# Fitting an antibody to ribosomal protein bS16

The surface this antibody covered was mostly beta strand, bordered by loops and one side of a helix, with aromatic side chains lying among charged ones. It belonged to bS16, a protein of the small subunit of the bacterial ribosome.

Target sequence: MLRIRLSRKGAKKKPFYRIVVAERRSARDGSFVQSLGYYNPRTDPIQLEVDLTEAENWIKKGAQPSDTVGSLLKIARRRKALEPPAASSITTSAPVATPEARHVEPDS

The binder was an antibody Fv, made of a heavy and a light variable domain.

Starting design: VH: QVQLVQSGAEVKKPGASVKVSCKASGYTFTGHPMHWVRQAPGQGLEWMGRIAASAGIPKYAPRLQDRVTMTRDTSTSTVYMELSSLRSEDTAVYYCARLYDGNDDPDDYWGQGTTVTVSS VL: DVVMTQSPLSLPVTLGQPASISCKSSQSLPFFGGYPLLNWFQQRPGQSPRRLIYEGSNLDSGVPDRFSGSGSGTDFTLKISRVEAEDVGVYYCMQNRPTSYTFGQGTRLEIK

Predicted complex (target, then binder):
Amino acid sequence: MLRIRLSRKGAKKKPFYRIVVAERRSARDGSFVQSLGYYNPRTDPIQLEVDLTEAENWIKKGAQPSDTVGSLLKIARRRKALEPPAASSITTSAPVATPEARHVEPDS
Amino acid sequence: QVQLVQSGAEVKKPGASVKVSCKASGYTFTGHPMHWVRQAPGQGLEWMGRIAASAGIPKYAPRLQDRVTMTRDTSTSTVYMELSSLRSEDTAVYYCARLYDGNDDPDDYWGQGTTVTVSS
Amino acid sequence: DVVMTQSPLSLPVTLGQPASISCKSSQSLPFFGGYPLLNWFQQRPGQSPRRLIYEGSNLDSGVPDRFSGSGSGTDFTLKISRVEAEDVGVYYCMQNRPTSYTFGQGTRLEIK
């Protein structure tokens, strides 16, 4: 069973996260199948970069995003929807109007 | 010990297809994506794409997406890269590689390379 | 796609002297906690590529400490403090954003 979750990288005082596809039973910081992006909750606006196309493909294959990742994907989709169609890619930490993902600690 | 062992050299005519295999051992095959990188003679490295070994989902470089197909067989721990409609500029050494993507195991592993020659 | 541009493309160096290779990206590479998505590879003649440095400045195991990496944003540098004969080869930078990977065109290091 595959999940899309956060994986901690960085020190406890300076947390940031990778967004990863991993087995449900794996350790939070253990082996994972693929990295999809990253999330830095310490900035305002938050830094969030995720490959939405790849994430959607994994969800179609049955990977389950955590509640936290679900919220981050909503933010990323909203940012993409506000871009011009000819340049639609999520590659920056652009601000988000909804503040729900300002600071999130992952659960595994 | 991690090993990536590729299939042998191939000679093809323009318009044909080639399928290169890469057999992995020494690690949990489904825990890591596999990448393909090629190098034309005297030229630099070109990333071709990757495949997630667990789900079989590929991601291709935009330049090649119309001609490249990546698959895997979890029962043999083997990935495959197929390139169709071959041209002389596809003459290259093709590498499979397990590349670091931010997990706790930072090491990269490369296959020995497979020479594909496209000539009339 | 992110274009990676290396300079110089050819680098003749006297043994024991320092060497420096520049890599510039067409877009800022993500920088989280000091970990840019930038790698350096060495390819010795007739061999598969070998990674030397990941995340901008982290040395792979077994890589001599005369190699170092630095930089952020769009500008990155690989340095060799004292070039040795075994350092001959081609050096590539590579960015590894999750969406796609791209290599620089390579820098050929030769002993003059």

Residues were numbered sequentially along each chain, not by an antibody scheme, and those marked heavy or light belonged to the binder. Each candidate made one or more swaps in the working design, the best so far, and was compared with it. All structures and binding outcomes came from computation, not from measurement.

## 1. Heavy R50P

The first candidate put proline in place of heavy Arg50, a CDR-H2 residue that only grazed the target's Gln34, Asp51 and Glu54.

It was predicted to bind worse, and arginine stayed. No reliable binding pose emerged, so the reason had to be inferred. Proline restricts the backbone and has no polar side chain, and either feature may have been a drawback beside this polar patch.

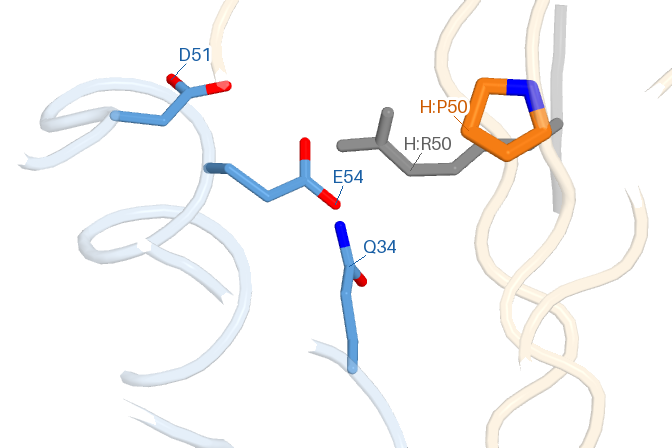
Heavy R50P, with the old side chain in gray, the new one in orange, and the target's Gln34, Asp51 and Glu54 in blue. These views use one predicted model apiece and draw its polar contacts as dashes; only those that persist from model to model count as bonds in the text.

## 2. Light R97S

Light Arg97, in CDR-L3, lay against the target's Glu49 and formed a salt bridge with it. This swap shortened it to serine.

The candidate ranked worse and was set aside. Its placement on the target was uncertain, but serine has neither the charge nor the reach of arginine, making loss of the salt bridge the likely cost.

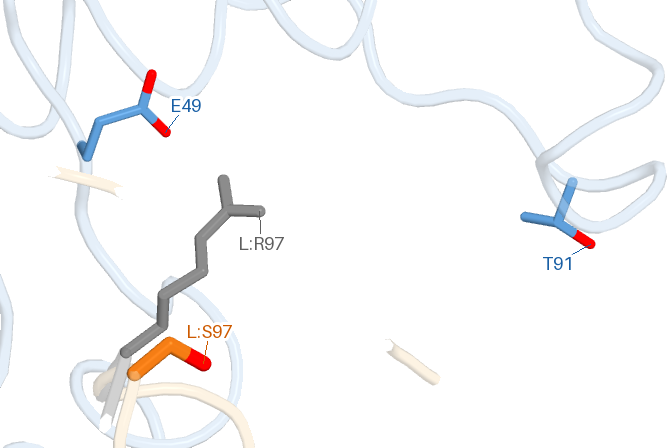
Light R97S with the target's Glu49 and Thr91.

## 3. Heavy D101A, light F31L and light G33N

Three swaps came together. Heavy Asp101 in CDR-H3, which rested on the target's Phe32 and Ser35, became alanine. In CDR-L1, light Phe31 became leucine and light Gly33 became asparagine; they had merely brushed the target's Gln47 and Phe16, respectively.

The combination was expected to be a weaker binder, and none of it was kept. Trimming the aspartate may have removed useful contact, but without a dependable structure or separate swaps, the blame could not be assigned.

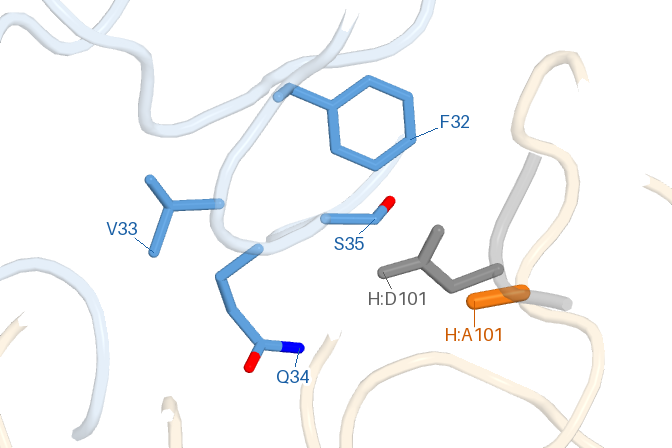
Heavy D101A beside the target's Phe32, Val33, Gln34 and Ser35.

## 4. Heavy A55V

In CDR-H2, the methyl group of heavy Ala55 sat against Trp58 on the target's helix. Valine made the side chain larger while keeping it nonpolar.

Predicted binding was worse, so alanine remained. The new contacts could not be established. Valine branches right next to the backbone, and that bulk may have kept the loop from settling against the tryptophan.

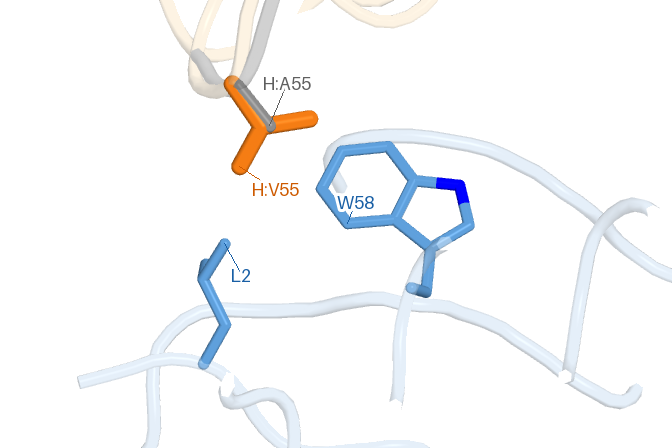
Heavy A55V laid onto the earlier design's pose, with the target's Leu2 and Trp58.

## 5. Heavy R50Y

This candidate exchanged heavy Arg50 for tyrosine, at the edge of contact with the target's Gln34, Asp51 and Glu54.

It ranked worse, leaving the working design unchanged, and yielded no trustworthy pose. A broad, rigid ring may have fitted this polar spot less easily than a flexible arginine.

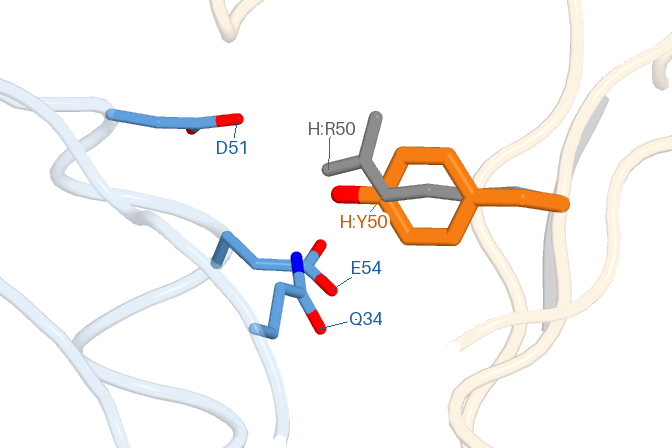
Heavy R50Y laid onto the earlier design's pose, near the target's Gln34, Asp51 and Glu54.

## 6. Light F32H

Light Phe32 in CDR-L1 nestled among the target's Phe16, Tyr38, Asn40 and Gln47. Histidine offered a smaller, more polar ring.

The result was expected to be a weaker binder and was dropped. Although its geometry remained unresolved, histidine was probably a poorer partner for the target's aromatic rings, partly because it is harder to pull out of water.

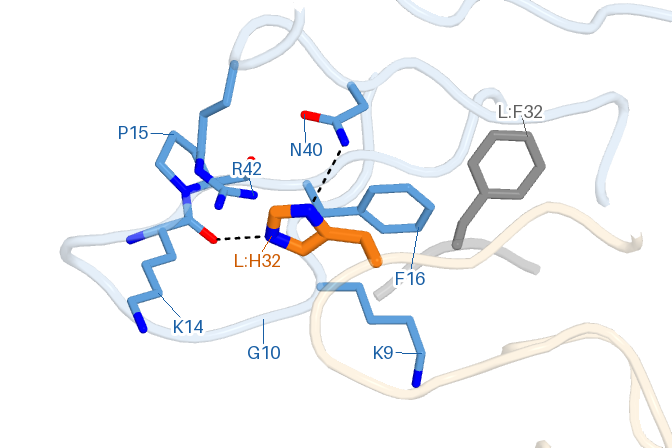
Light F32H among target residues including Lys9, Phe16, Asn40 and Arg42.

## 7. Heavy T30M, heavy R50H and light L37W

Heavy Thr30 in CDR-H1, which skimmed the target's Val33, became methionine. Heavy Arg50, loosely touching the target's Gln34, Asp51 and Glu54, became histidine. Light Leu37 in CDR-L1, which leaned on the target's Tyr38, became tryptophan.

Together they were predicted to bind worse, and all three were discarded. The complex could not be modelled with confidence. Either new ring might have caused crowding, but no single swap could be held responsible.

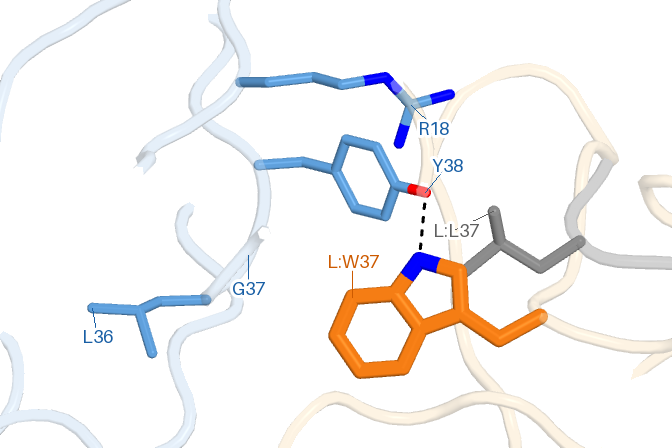
Light L37W with the target's Arg18, Leu36, Gly37 and Tyr38.

## 8. Heavy N103I

Heavy Asn103 in CDR-H3 lay against Phe32 in a target loop. The swap replaced it with isoleucine.

This candidate ranked worse, and asparagine was retained. There was no clear pose to inspect. A greasy side chain might seem a natural match for phenylalanine, but the result suggested that asparagine's polar amide, or its ease in tight turns, mattered more.

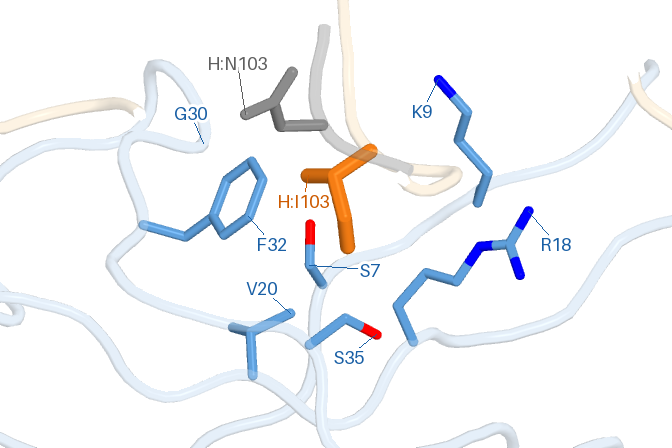
Heavy N103I among target residues including Arg18, Gly30, Phe32 and Ser35.

## 9. Light S100T

Light Ser100 in CDR-L3 had no lasting contact with the target. Threonine kept its hydroxyl and added a methyl group.

The candidate was predicted to bind worse and was not carried forward. Its pose was uncertain, and the contacts did not explain the result. An indirect effect on loop shape was one possibility.

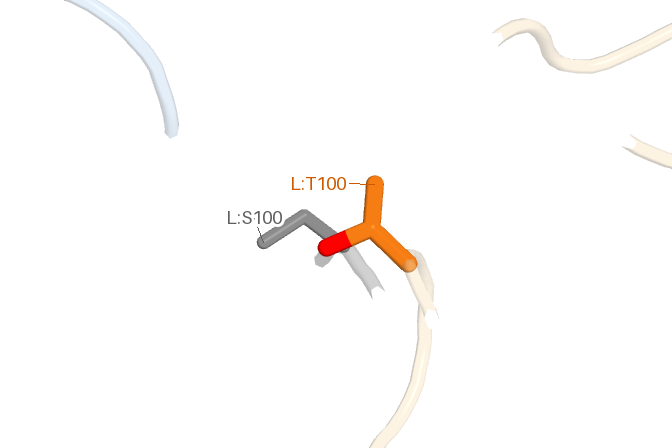
Light S100T, with no target residue close enough to be drawn.

## 10. Heavy R50N

Here heavy Arg50, still only glancing off the target's Gln34, Asp51 and Glu54, became the shorter, neutral asparagine.

The candidate ranked better and became the working design. Heavy Asn50 formed a hydrogen bond with the target's Gln34, and other contacts rearranged. Heavy Lys59 moved its salt bridge from the target's Asp51 to Glu54, heavy Asp101 took over from heavy Gly102 in making a backbone hydrogen bond to the target's Arg18, and heavy Asn103 gained contact with the target's Ser31. A well-placed polar bond probably served better than a loosely engaged arginine, though the surrounding changes may have contributed.

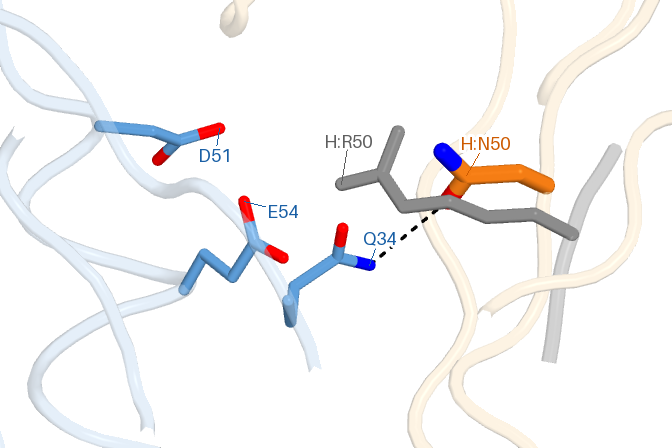
Heavy R50N facing the target's Gln34, Asp51 and Glu54.

## 11. Heavy D104H

In the new working design, heavy Asp104 of CDR-H3 rested against the target's Ser31. Histidine replaced its small acidic group with a ring.

This was expected to be a far weaker binder, so aspartate stayed. No convincing pose was found. The same target loop carried Arg28, so losing a negative charge may have hurt, as may the added bulk.

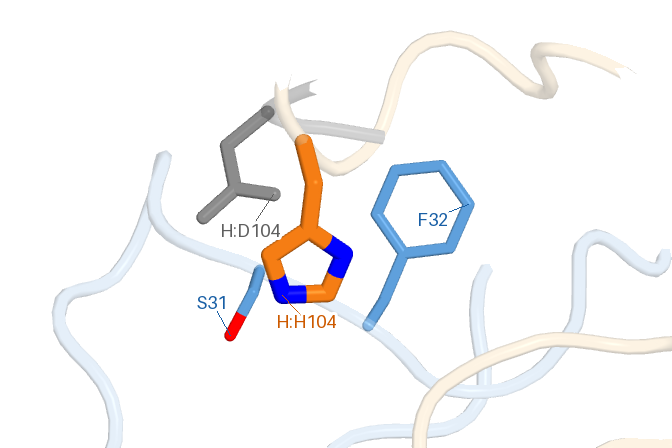
Heavy D104H laid onto the earlier design's pose, with the target's Ser31 and Phe32.

## 12. Heavy N103G

Heavy Asn103 now touched the target's Ser31 and Phe32 and formed a hydrogen bond with the backbone of the latter. Glycine removed the side chain entirely.

The candidate ranked far worse and was rejected. It could not be placed reliably, but the likely costs were the lost bond and a floppier loop. Glycine and isoleucine differ greatly in size, yet both lack the amide, which pointed to that group as the useful feature.

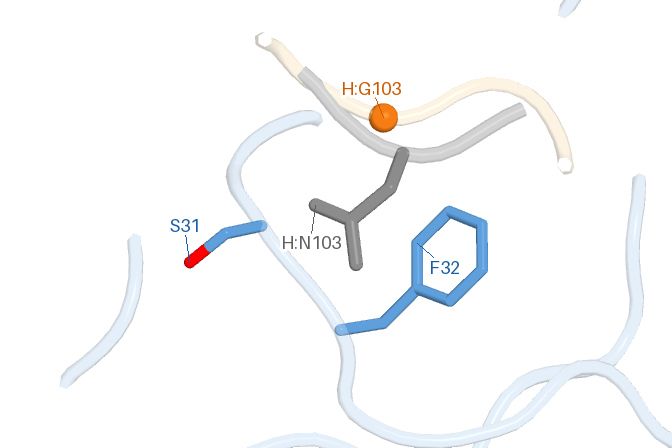
Heavy N103G laid onto the earlier design's pose, beside the target's Ser31 and Phe32.

## 13. Heavy A55I

This swap enlarged heavy Ala55, still seated against the target's Trp58, to isoleucine.

It was predicted to bind worse, and the working design kept alanine. Isoleucine reached the target's Leu2, Glu23 and Val33 as well as Trp58, but the antibody shifted. Heavy Pro33 met the target's Phe32, heavy Ala52 left the target's Trp58 for Val33, and light Pro98 gained a backbone hydrogen bond to the target's Gln34. Meanwhile, heavy Asn50 lost its bond to that glutamine, and heavy Asp101 lost its bond to the target's Arg18.

As with valine, a branched side chain seemed too bulky for the existing fit. The added contacts apparently did not repay the disruption elsewhere.

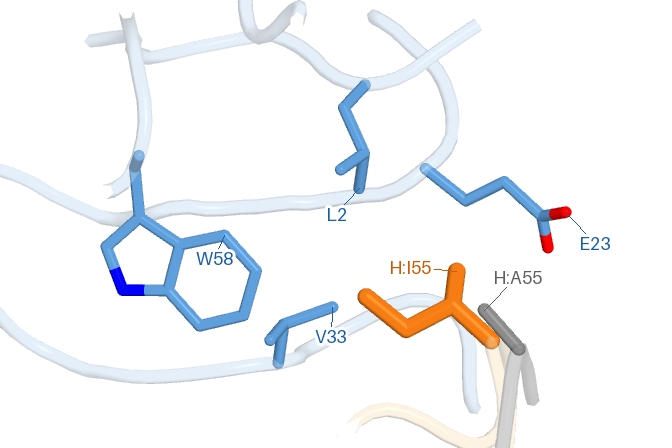
Heavy A55I, with the old binder laid onto the new pose, near the target's Leu2, Glu23, Val33 and Trp58.

## 14. Light L37F

By this stage, light Leu37 made only faint contact with the target's Arg18. The candidate put phenylalanine there.

It was expected to be a stronger binder and took over as the working design. The new ring lay against the target's Phe16 and Tyr38. Its larger, flat surface probably filled space beside these aromatic residues that leucine had left open.

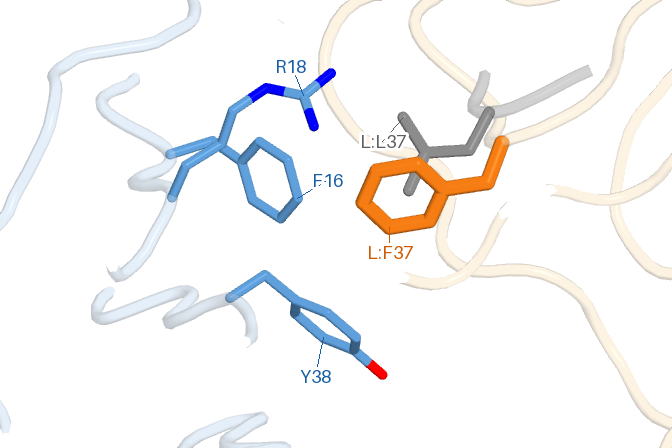
Light L37F with the target's Phe16, Arg18 and Tyr38.

## 15. Heavy N50R, heavy S54L and light F31N

Heavy Asn50, hydrogen-bonded to the target's Gln34, returned to arginine. Heavy Ser54 in CDR-H2, just within reach of the target's Val33 and Trp58, became leucine. Light Phe31, by now without a consistent target contact, became asparagine.

The candidate was predicted to bind far better, and all three swaps entered the working design. Heavy Arg50 now formed a salt bridge with the target's Glu54, heavy Leu54 settled against the target's Leu2 and Val33, and light Asn31 brushed the target's Phe16. Heavy Lys59 switched from the target's Glu54 back to Asp51, and heavy Asp104 gained a salt bridge with the target's Arg28. Light Phe32 lost contact with the target's Asn40, as did light Tyr35 with the target's Lys9.

Covering a nonpolar patch and pairing more charges plausibly both helped, but no swap was isolated. Arginine had earlier ranked below asparagine at heavy position 50, so its value may have depended on its neighbours, or the other swaps may have carried it.

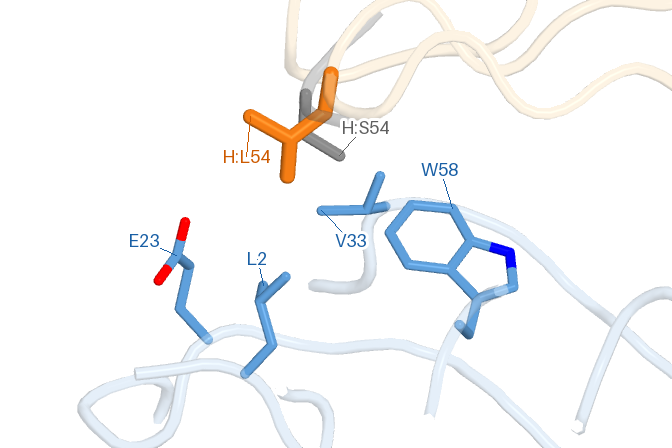
Heavy S54L beside the target's Leu2, Glu23, Val33 and Trp58.

## 16. Heavy N103L, light F37I and light P98A

Heavy Asn103, which touched the target's Phe32 and bonded to its backbone, became leucine. Light Phe37, against the target's Tyr38, became isoleucine. Light Pro98 in CDR-L3, lying along the target's Ser35, Leu36 and Gly37, became alanine.

The set ranked far worse and was not adopted. No dependable structure showed why. It removed an amide, an aromatic ring and a backbone restraint at once, and any of these losses could have mattered.

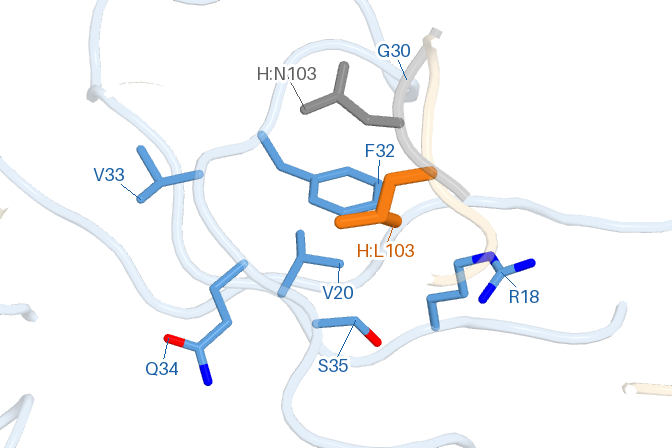
Heavy N103L laid onto the earlier design's pose, among target residues including Arg18, Gly30, Phe32 and Ser35.

## What bS16 wanted from a binder

Candidate 15 was the best overall, ranking far better than the start, with a confidently predicted interface. It differed from the start by heavy S54L, light F31N and light L37F.

Final design: VH: QVQLVQSGAEVKKPGASVKVSCKASGYTFTGHPMHWVRQAPGQGLEWMGRIAALAGIPKYAPRLQDRVTMTRDTSTSTVYMELSSLRSEDTAVYYCARLYDGNDDPDDYWGQGTTVTVSS VL: DVVMTQSPLSLPVTLGQPASISCKSSQSLPNFGGYPFLNWFQQRPGQSPRRLIYEGSNLDSGVPDRFSGSGSGTDFTLKISRVEAEDVGVYYCMQNRPTSYTFGQGTRLEIK

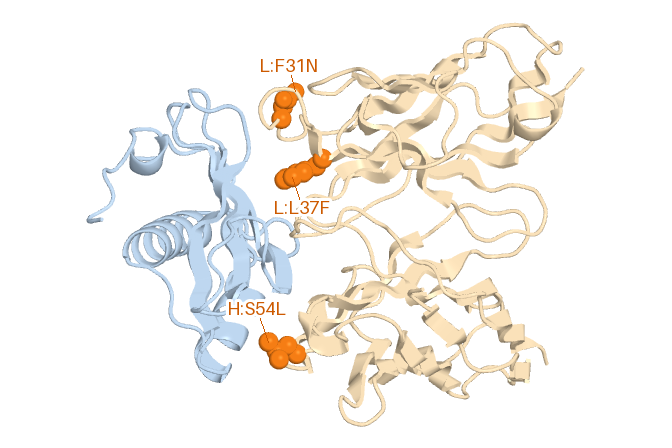
The final complex, with the target in pale blue, the binder in pale orange and the side chains that differ from the start as orange spheres.

The predictions favored nonpolar side chains sized to each patch. Phenylalanines at light positions 32 and 37 suited the aromatic surface around the target's Phe16 and Tyr38. A small alanine at heavy 55 suited the target's Trp58, while leucine at heavy 54, tested only in combination, covered the target's Leu2 and Val33.

They also favored specific polar partners: heavy Asn103 for the backbone of the target's Phe32, heavy Asp104 for its Arg28, and light Arg97 for its Glu49. Heavy position 50 did best with asparagine bonding to the target's Gln34 or, in the final combination, arginine pairing with its Glu54. Heavy Lys59 paired with the target's Asp51, and light Glu55 with its Lys9 and Arg18, though neither was varied.

The changes to avoid, by these predictions, were proline or tyrosine at heavy 50, branched bulk at heavy 55, histidine at light 32, threonine at light 100 and loss of the arginine at light 97. Among single swaps, the largest predicted costs came in CDR-H3, from giving up the amide at heavy 103 or the acid at heavy 104.